Fitting a nanobody to a response regulator domain

The site poses a mixed chemical problem: greasy side chains that favor burial lie beside acidic groups and exposed loop backbone that need polar partners. A binder has to cover the first without stranding the others. The target is a response regulatory domain-containing protein from an Omnitrophica bacterium, and the binder is a nanobody. Every structure and outcome here is computed, not measured.

Target sequence: MAIQYPKKILIVDDEEDVLIPLGNILRRANYIVSTTTSGEEAIKLAKANHPDLVILDIVLPGLDGGSVADMLSNDPATAHTPILFLTGILSKEEELQSKKEGGKKSGKHFMMAKPVSAEDLQEMLRKIIP

Starting nanobody: QVQLVESGGGLVQPGGSLRLSCVASGFIPNVLSANWFRQAPGKEREFVAGVKVLEGTTYYADSVKGRFTVSRDDAKNTVYLQMNSLKPEDTGVYYCKRLLLEDVKQLWGQGTQVTVSS

Structure prediction before any mutation:
């Protein structure tokens, strides 16, 4: 019988009002959660903590989510860590279609629209880190 | 391929003002943010100012707050940076950047030189 350890999630968003409820959802689902409001700190935390997934707001002040993703992908220490982007740009119709398909993949990254429901988030995480 | 072109740079005395423009050569779908960065000789590129397109929220580096203002004219596909009370420390090449939803792509301009000197 293999011992199953909780998956580690890093959540990066400049708004605490997004970080707190999202963190609570994932902790209640038995994930180990770290949060930060800074893209620069996110890179340090990813290298130090080796999360199983980074949930990353695309639009961050300063070092934005695109830059964070590029830096993580180009560093061998974090290059294998999957990234789930959060965005506010999807329309209601596009969001509904994404929910039917269990999320959306854009290029080589996964994406979800904010606000994020607990059900949709857990479905997406099962797809990314089964 | 859409291009970003900055203009409006130049030589200005301390305390002066400049207005930079960043024009997109065509339609860019799903722009998430528009930002200005700058790079002084021998230094790393640093964030200056930006706007979140959907929310309209503007944000600024501490070193420029109260002196710089970012704005947009969507009809002209243009983002502006109004720079007031310029200091020698503001000298550098100013780049505009658009963050796109598609592949989380970053579209950069070529840069425009700003020199603040007496």

Residues are numbered sequentially along each chain, not by an antibody scheme. Each round makes two replacements in the running best, initially the starting nanobody, so neither can take sole credit or blame. CDR1, CDR2 and CDR3 are the nanobody's binding loops.

Round 1. In CDR3, binder D103 hydrogen-bonds to the backbone of target G107, and binder V104 rests against target I58, G66 and F85. Would D103Q with V104F hurt the binder's grip? Prediction: yes, it would weaken binding. The variant has no reliable placement on the target. The ring may be too large for valine's niche, or glutamine may disturb the backbone bond.

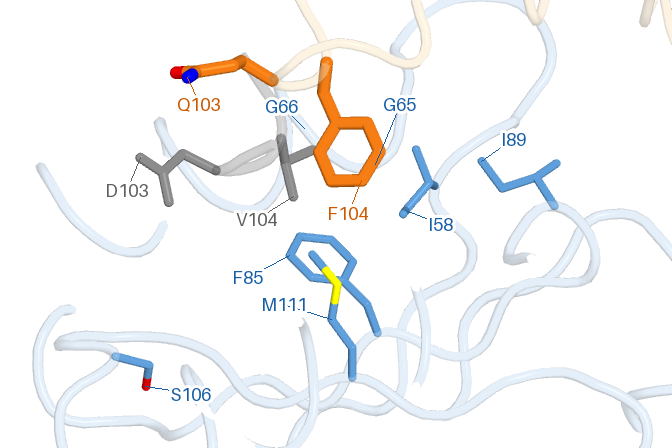
V104F and D103Q near target I58, G66, F85 and M111, with old side chains gray, new ones orange and target residues blue. Each close-up shows one of several predicted models, with close polar atoms joined by dashes; the text goes by what most predictions agree on, which may be fewer bonds.

Round 2. Binder N30 in CDR1 makes no lasting contact, while Y59 in CDR2 lies against target P61. Would N30L with Y59F tighten or loosen the grip? Prediction: loosen it. No convincing pose emerges. Both replacements remove polar groups, which might matter, but the contacts do not explain the loss.

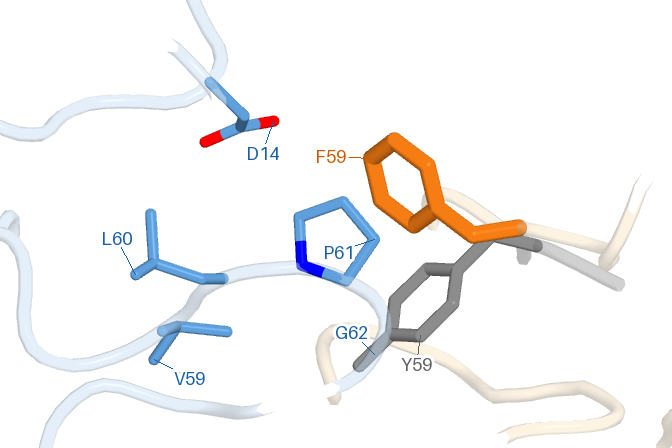
Y59F beside target V59, P61 and G62.

Round 3. Binder K52 in CDR2 forms a salt bridge with target D14 and touches target V59. Binder Q106 in CDR3 hydrogen-bonds to target S67 and D70. Judge K52W with Q106L: does binding drop? Prediction: no, it climbs, and this becomes the running best. The pose shifts, setting W52 against target V59 and D64, and L106 against target G66 and D70. Binder F37 gains target L63, while binder L32 and L99 lose some nonpolar contacts. Broader side chains burying the target's surface may outweigh the exposed polar bonds given up.

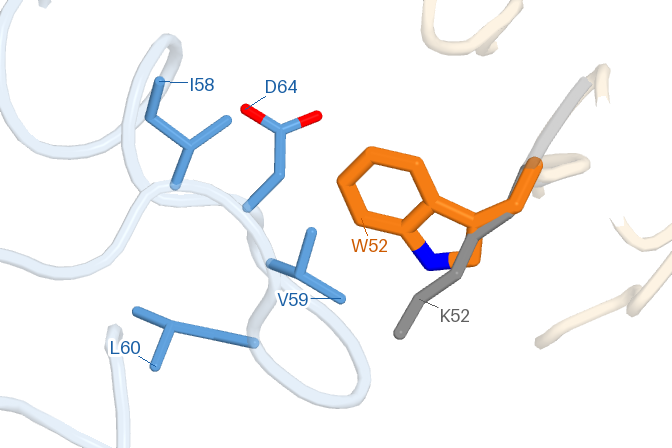
K52W near target I58, V59 and D64, with the old binder laid onto the new pose.

Round 4. Binder S33 in CDR1 only grazes target D64. Binder K97 in CDR3 pairs with that aspartate and hydrogen-bonds to target S67. Would S33R with K97R hurt the grip? Prediction: no, it would improve it, and both are carried forward. R97 keeps the lysine's contacts. R33 lies along target D64, forms a salt bridge to it and hydrogen-bonds to the backbone of target P61 and G62. Binder N35 also gains a bond to D64. Arginine's several hydrogen-bond donors probably suit an acid flanked by backbone carbonyls.

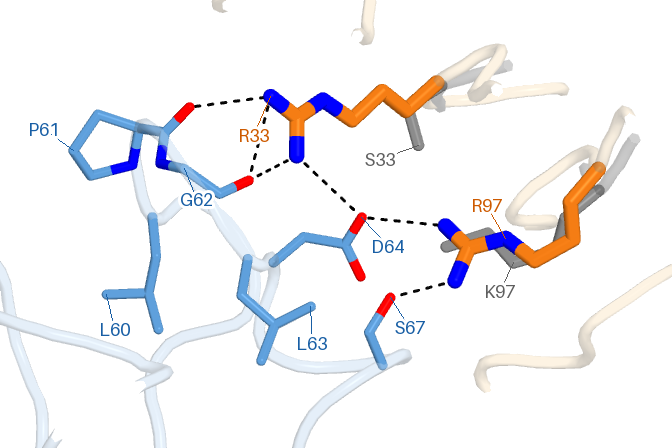
S33R and K97R around target P61, G62, D64 and S67.

Round 5. Binder L32 in CDR1 touches target I89, and binder V104 now sits against target I58, F85 and M111. Would L32W with V104L tighten or loosen the grip? Prediction: loosen it greatly. The model cannot settle on a pose. Both side chains grow, so crowding is plausible, as with F104 in round 1.

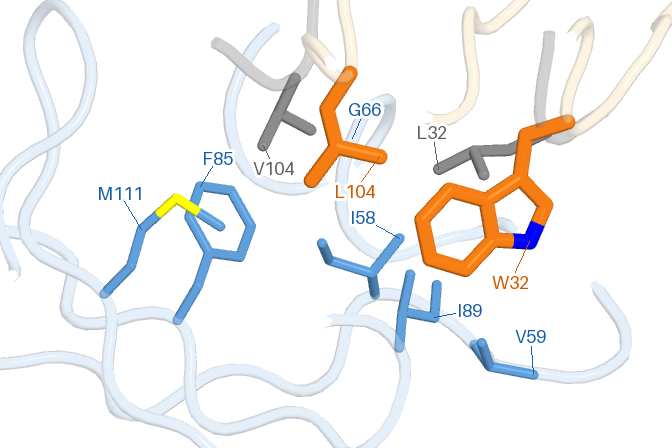
V104L and L32W near target I58, F85, I89 and M111, with the variant laid onto the earlier pose.

Round 6. Binder Y59 covers target P61, and L101 in CDR3 leans on target I89. Judge Y59G with L101G: does binding drop? Prediction: yes, it drops steeply, with no dependable pose. Glycine removes both contacting side chains and probably makes the loops floppier.

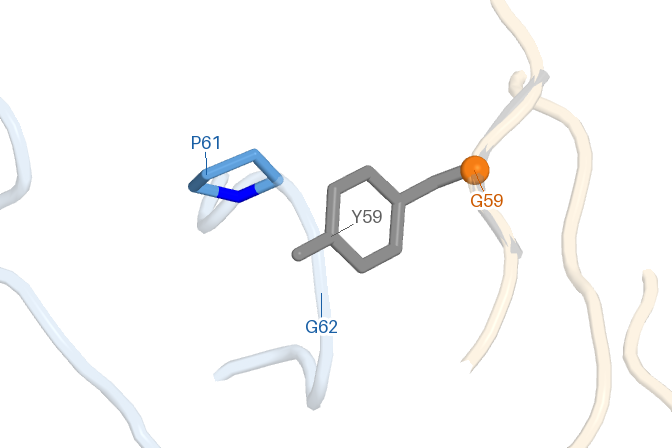
Y59G beside target P61 and G62, with the variant laid onto the earlier pose.

Round 7. Binder N30 still has no stable partner, and binder L106 spans target G66 and D70. Would N30D with L106I hurt the grip? Prediction: yes, it would weaken binding sharply. D30 finds no partner either, and I106 keeps D70 but loses G66. New contacts from binder W52 to target I58 and binder L101 to target E94 do not compensate. Isoleucine's earlier branch may fit the helix poorly, or the added charge may be unwelcome near an acidic site.

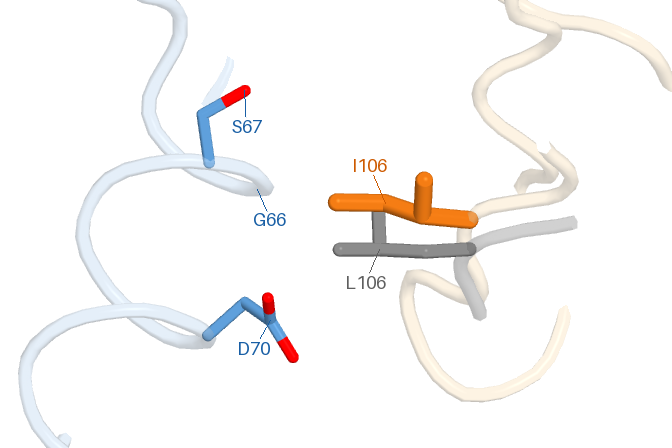
L106I beside target G66, S67 and D70.

Round 8. Binder W52 lies over target V59 and D64, and binder Y59 over target P61. Would W52Q with Y59V tighten or loosen the grip? Prediction: loosen it badly. No trustworthy placement is found. CDR2 loses two rings, and the smaller side chains probably cover this target loop less well.

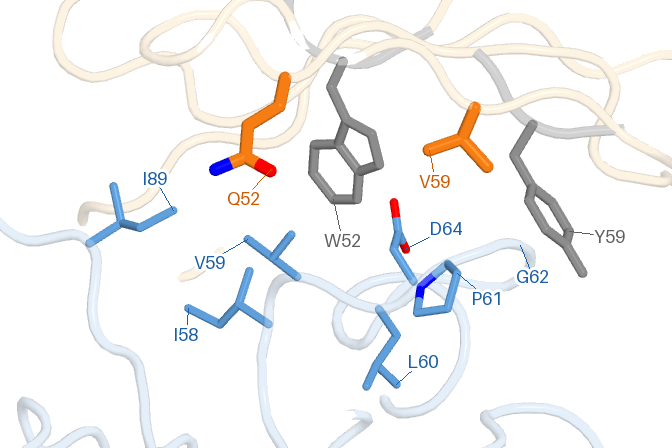
W52Q and Y59V facing target V59, P61 and D64.

Round 9. Binder L32 contacts target I89, and L99 in CDR3 contacts target D64. Judge L32I with L99I: does binding drop? Prediction: yes, it drops a long way. I32 only brushes target I58 and I89, I99 moves to target G66, and binder R97 loses its salt bridge to D64. Binder N35 gains a bond to target S67. Binder E44 pairs with target K47 but also nears the like-charged target D75. Altered branching seems enough to upset the fit around D64.

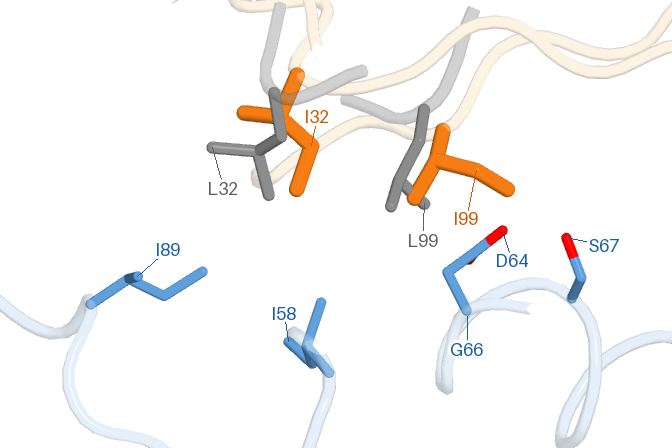
L99I and L32I near target I58, D64, G66 and I89.

Round 10. Binder Y59 rests on target P61, and binder L106 on target G66 and D70. Would Y59W with L106F hurt the grip? Prediction: yes, it would weaken binding severely, leaving the pose unresolved. Either larger side chain may exceed the room available.

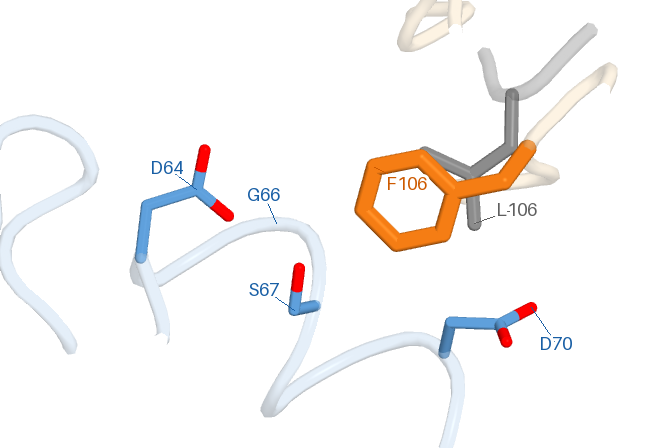
L106F beside target D64, G66, S67 and D70.

Round 11. Binder L32 meets target I89, and binder L99 meets target D64. Would L32I with L99F tighten or loosen the grip? Prediction: loosen it considerably, with no credible pose. A ring at 99 could crowd the bonds to D64, though L32I, shared with round 9, could account for both losses.

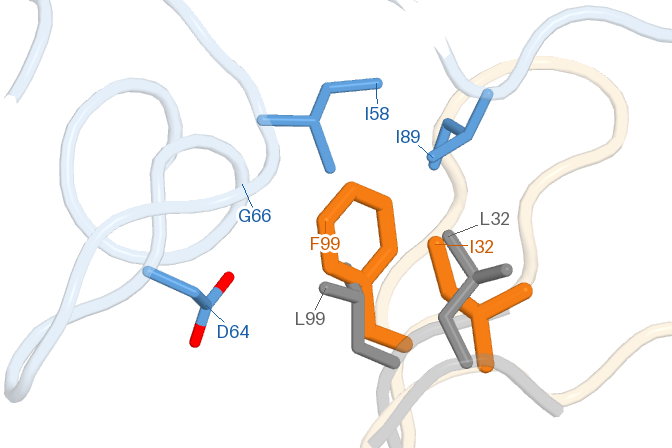
L99F and L32I near target I58, D64, G66 and I89.

Round 12. Binder Y59 sits on target P61, and binder L101 on target I89. Judge Y59H with L101K: does binding drop? Prediction: no, it climbs, giving a new running best. H59 stays against P61 and adds a hydrogen bond to its backbone. K101 bonds to the backbone of target I89 and forms a salt bridge with target E94, while binder D103 loses its bond to target G107. Histidine may offer a compact ring with a well-placed donor, a combination that F, G, V and W at 59 lack. Lysine likely suits the acidic edge of the site.

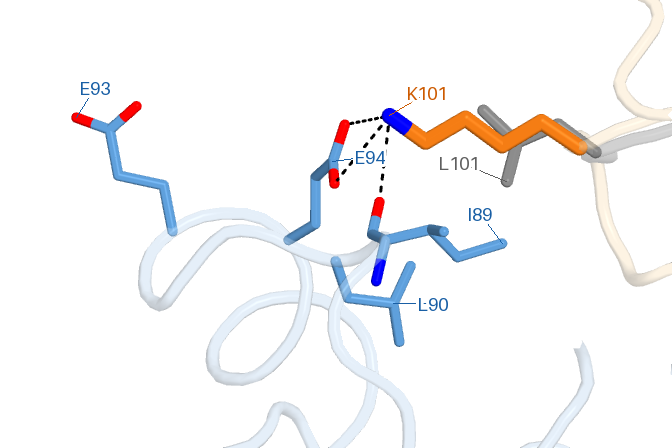
L101K near target I89, L90, E93 and E94.

Round 13. Binder R33 engages target D64 and the backbone of P61 and G62, and binder L99 also touches D64. Would R33F with L99M hurt the grip? Prediction: yes, it would weaken binding drastically. The variant finds no clear seat. Phenylalanine supplies neither charge nor hydrogen bonds, the likelier cause, though methionine may contribute.

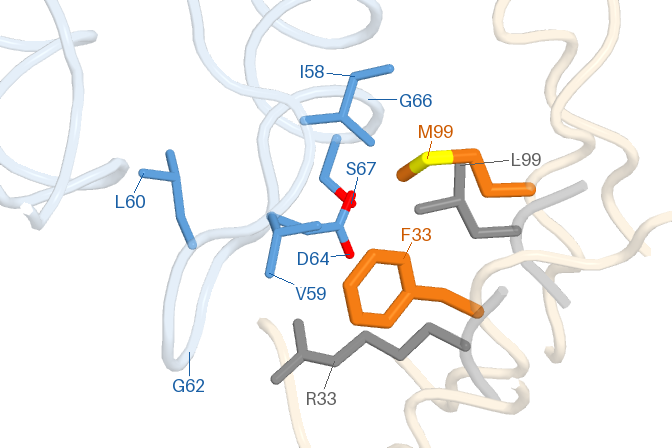
R33F and L99M around target G62, D64 and G66.

Round 14. In CDR1, binder L32 touches target I89 and binder N35 hydrogen-bonds to target D64. Would L32F with N35D tighten or loosen the grip? Prediction: loosen it greatly. The pose shifts, and F32 spreads across target I58, I89, L90 and M111. However, D35 has no lasting partner, and binder R33 lets go of target D64 and G62. Repulsion between D35 and D64, or displacement by the ring, may cost more than the added packing returns.

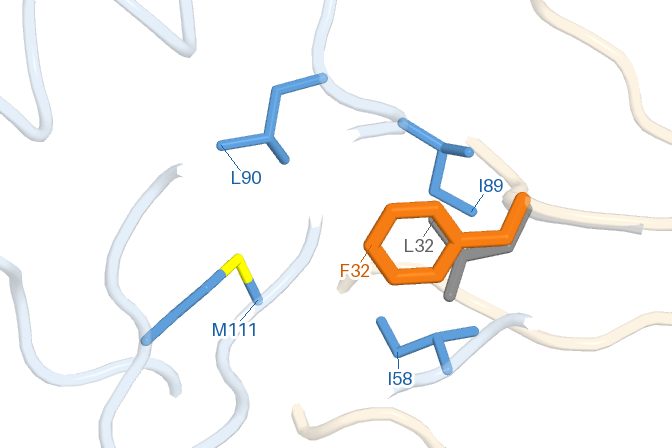
L32F near target I58, I89, L90 and M111, with the old binder laid onto the new pose.

Round 15. Binder R97 holds target D64 and S67, and binder D103 now hydrogen-bonds to target S106. Judge R97L with D103N: does binding drop? Prediction: yes, it drops sharply. In a shifted pose, L97 has no persistent contact, N103 only skims target G66 and D70, and binder L99 leaves D64. Losing the positive charge beside D64 is a likely cause, although the change at 103 may also count.

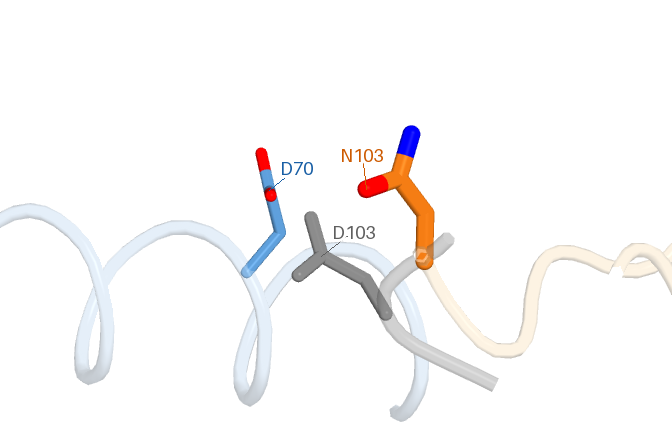
D103N near target D70, with the old binder laid onto the new pose.

The best design overall comes from round 12 and carries S33R, K52W, Y59H, K97R, L101K and Q106L. It is predicted to bind far better than the start, with moderate confidence in the modelled interface.

Final nanobody: QVQLVESGGGLVQPGGSLRLSCVASGFIPNVLRANWFRQAPGKEREFVAGVWVLEGTTHYADSVKGRFTVSRDDAKNTVYLQMNSLKPEDTGVYYCRRLLKEDVKLLWGQGTQVTVSS

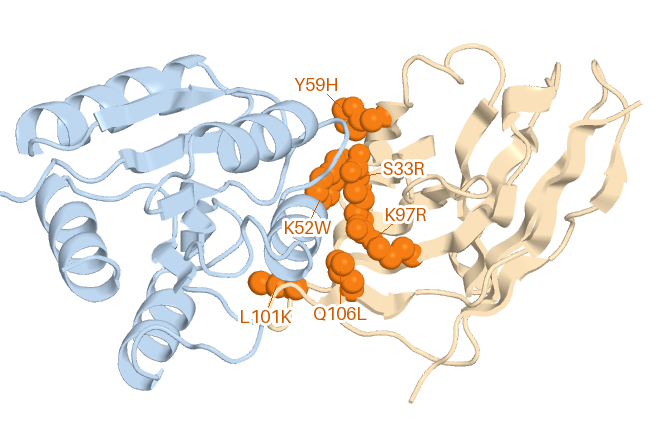
The whole final complex, with the target pale blue, the binder pale orange and side chains that differ from the start as orange spheres.

What does this target want? The predictions favor a positive, hydrogen-bonding cluster around target D64: arginines at binder 33 and 97, supported by N35. They favor rings along the neighboring target loop, with binder W52 over I58 and V59, binder H59 on P61, and framework F47 and F37 at G62 and L63. At the edges, binder K101 suits target E94 and the I89 backbone, and binder D103 bonds to target S106.

The nonpolar positions appear to need exact shapes: leucine at binder 32, 99 and 106, and valine at 104 against target I58 and F85. With the caution that every replacement is tested in a pair, the predictions argue against enlarging or rebranching these side chains, stripping the CDR2 rings, removing either arginine or placing an acid beside target D64.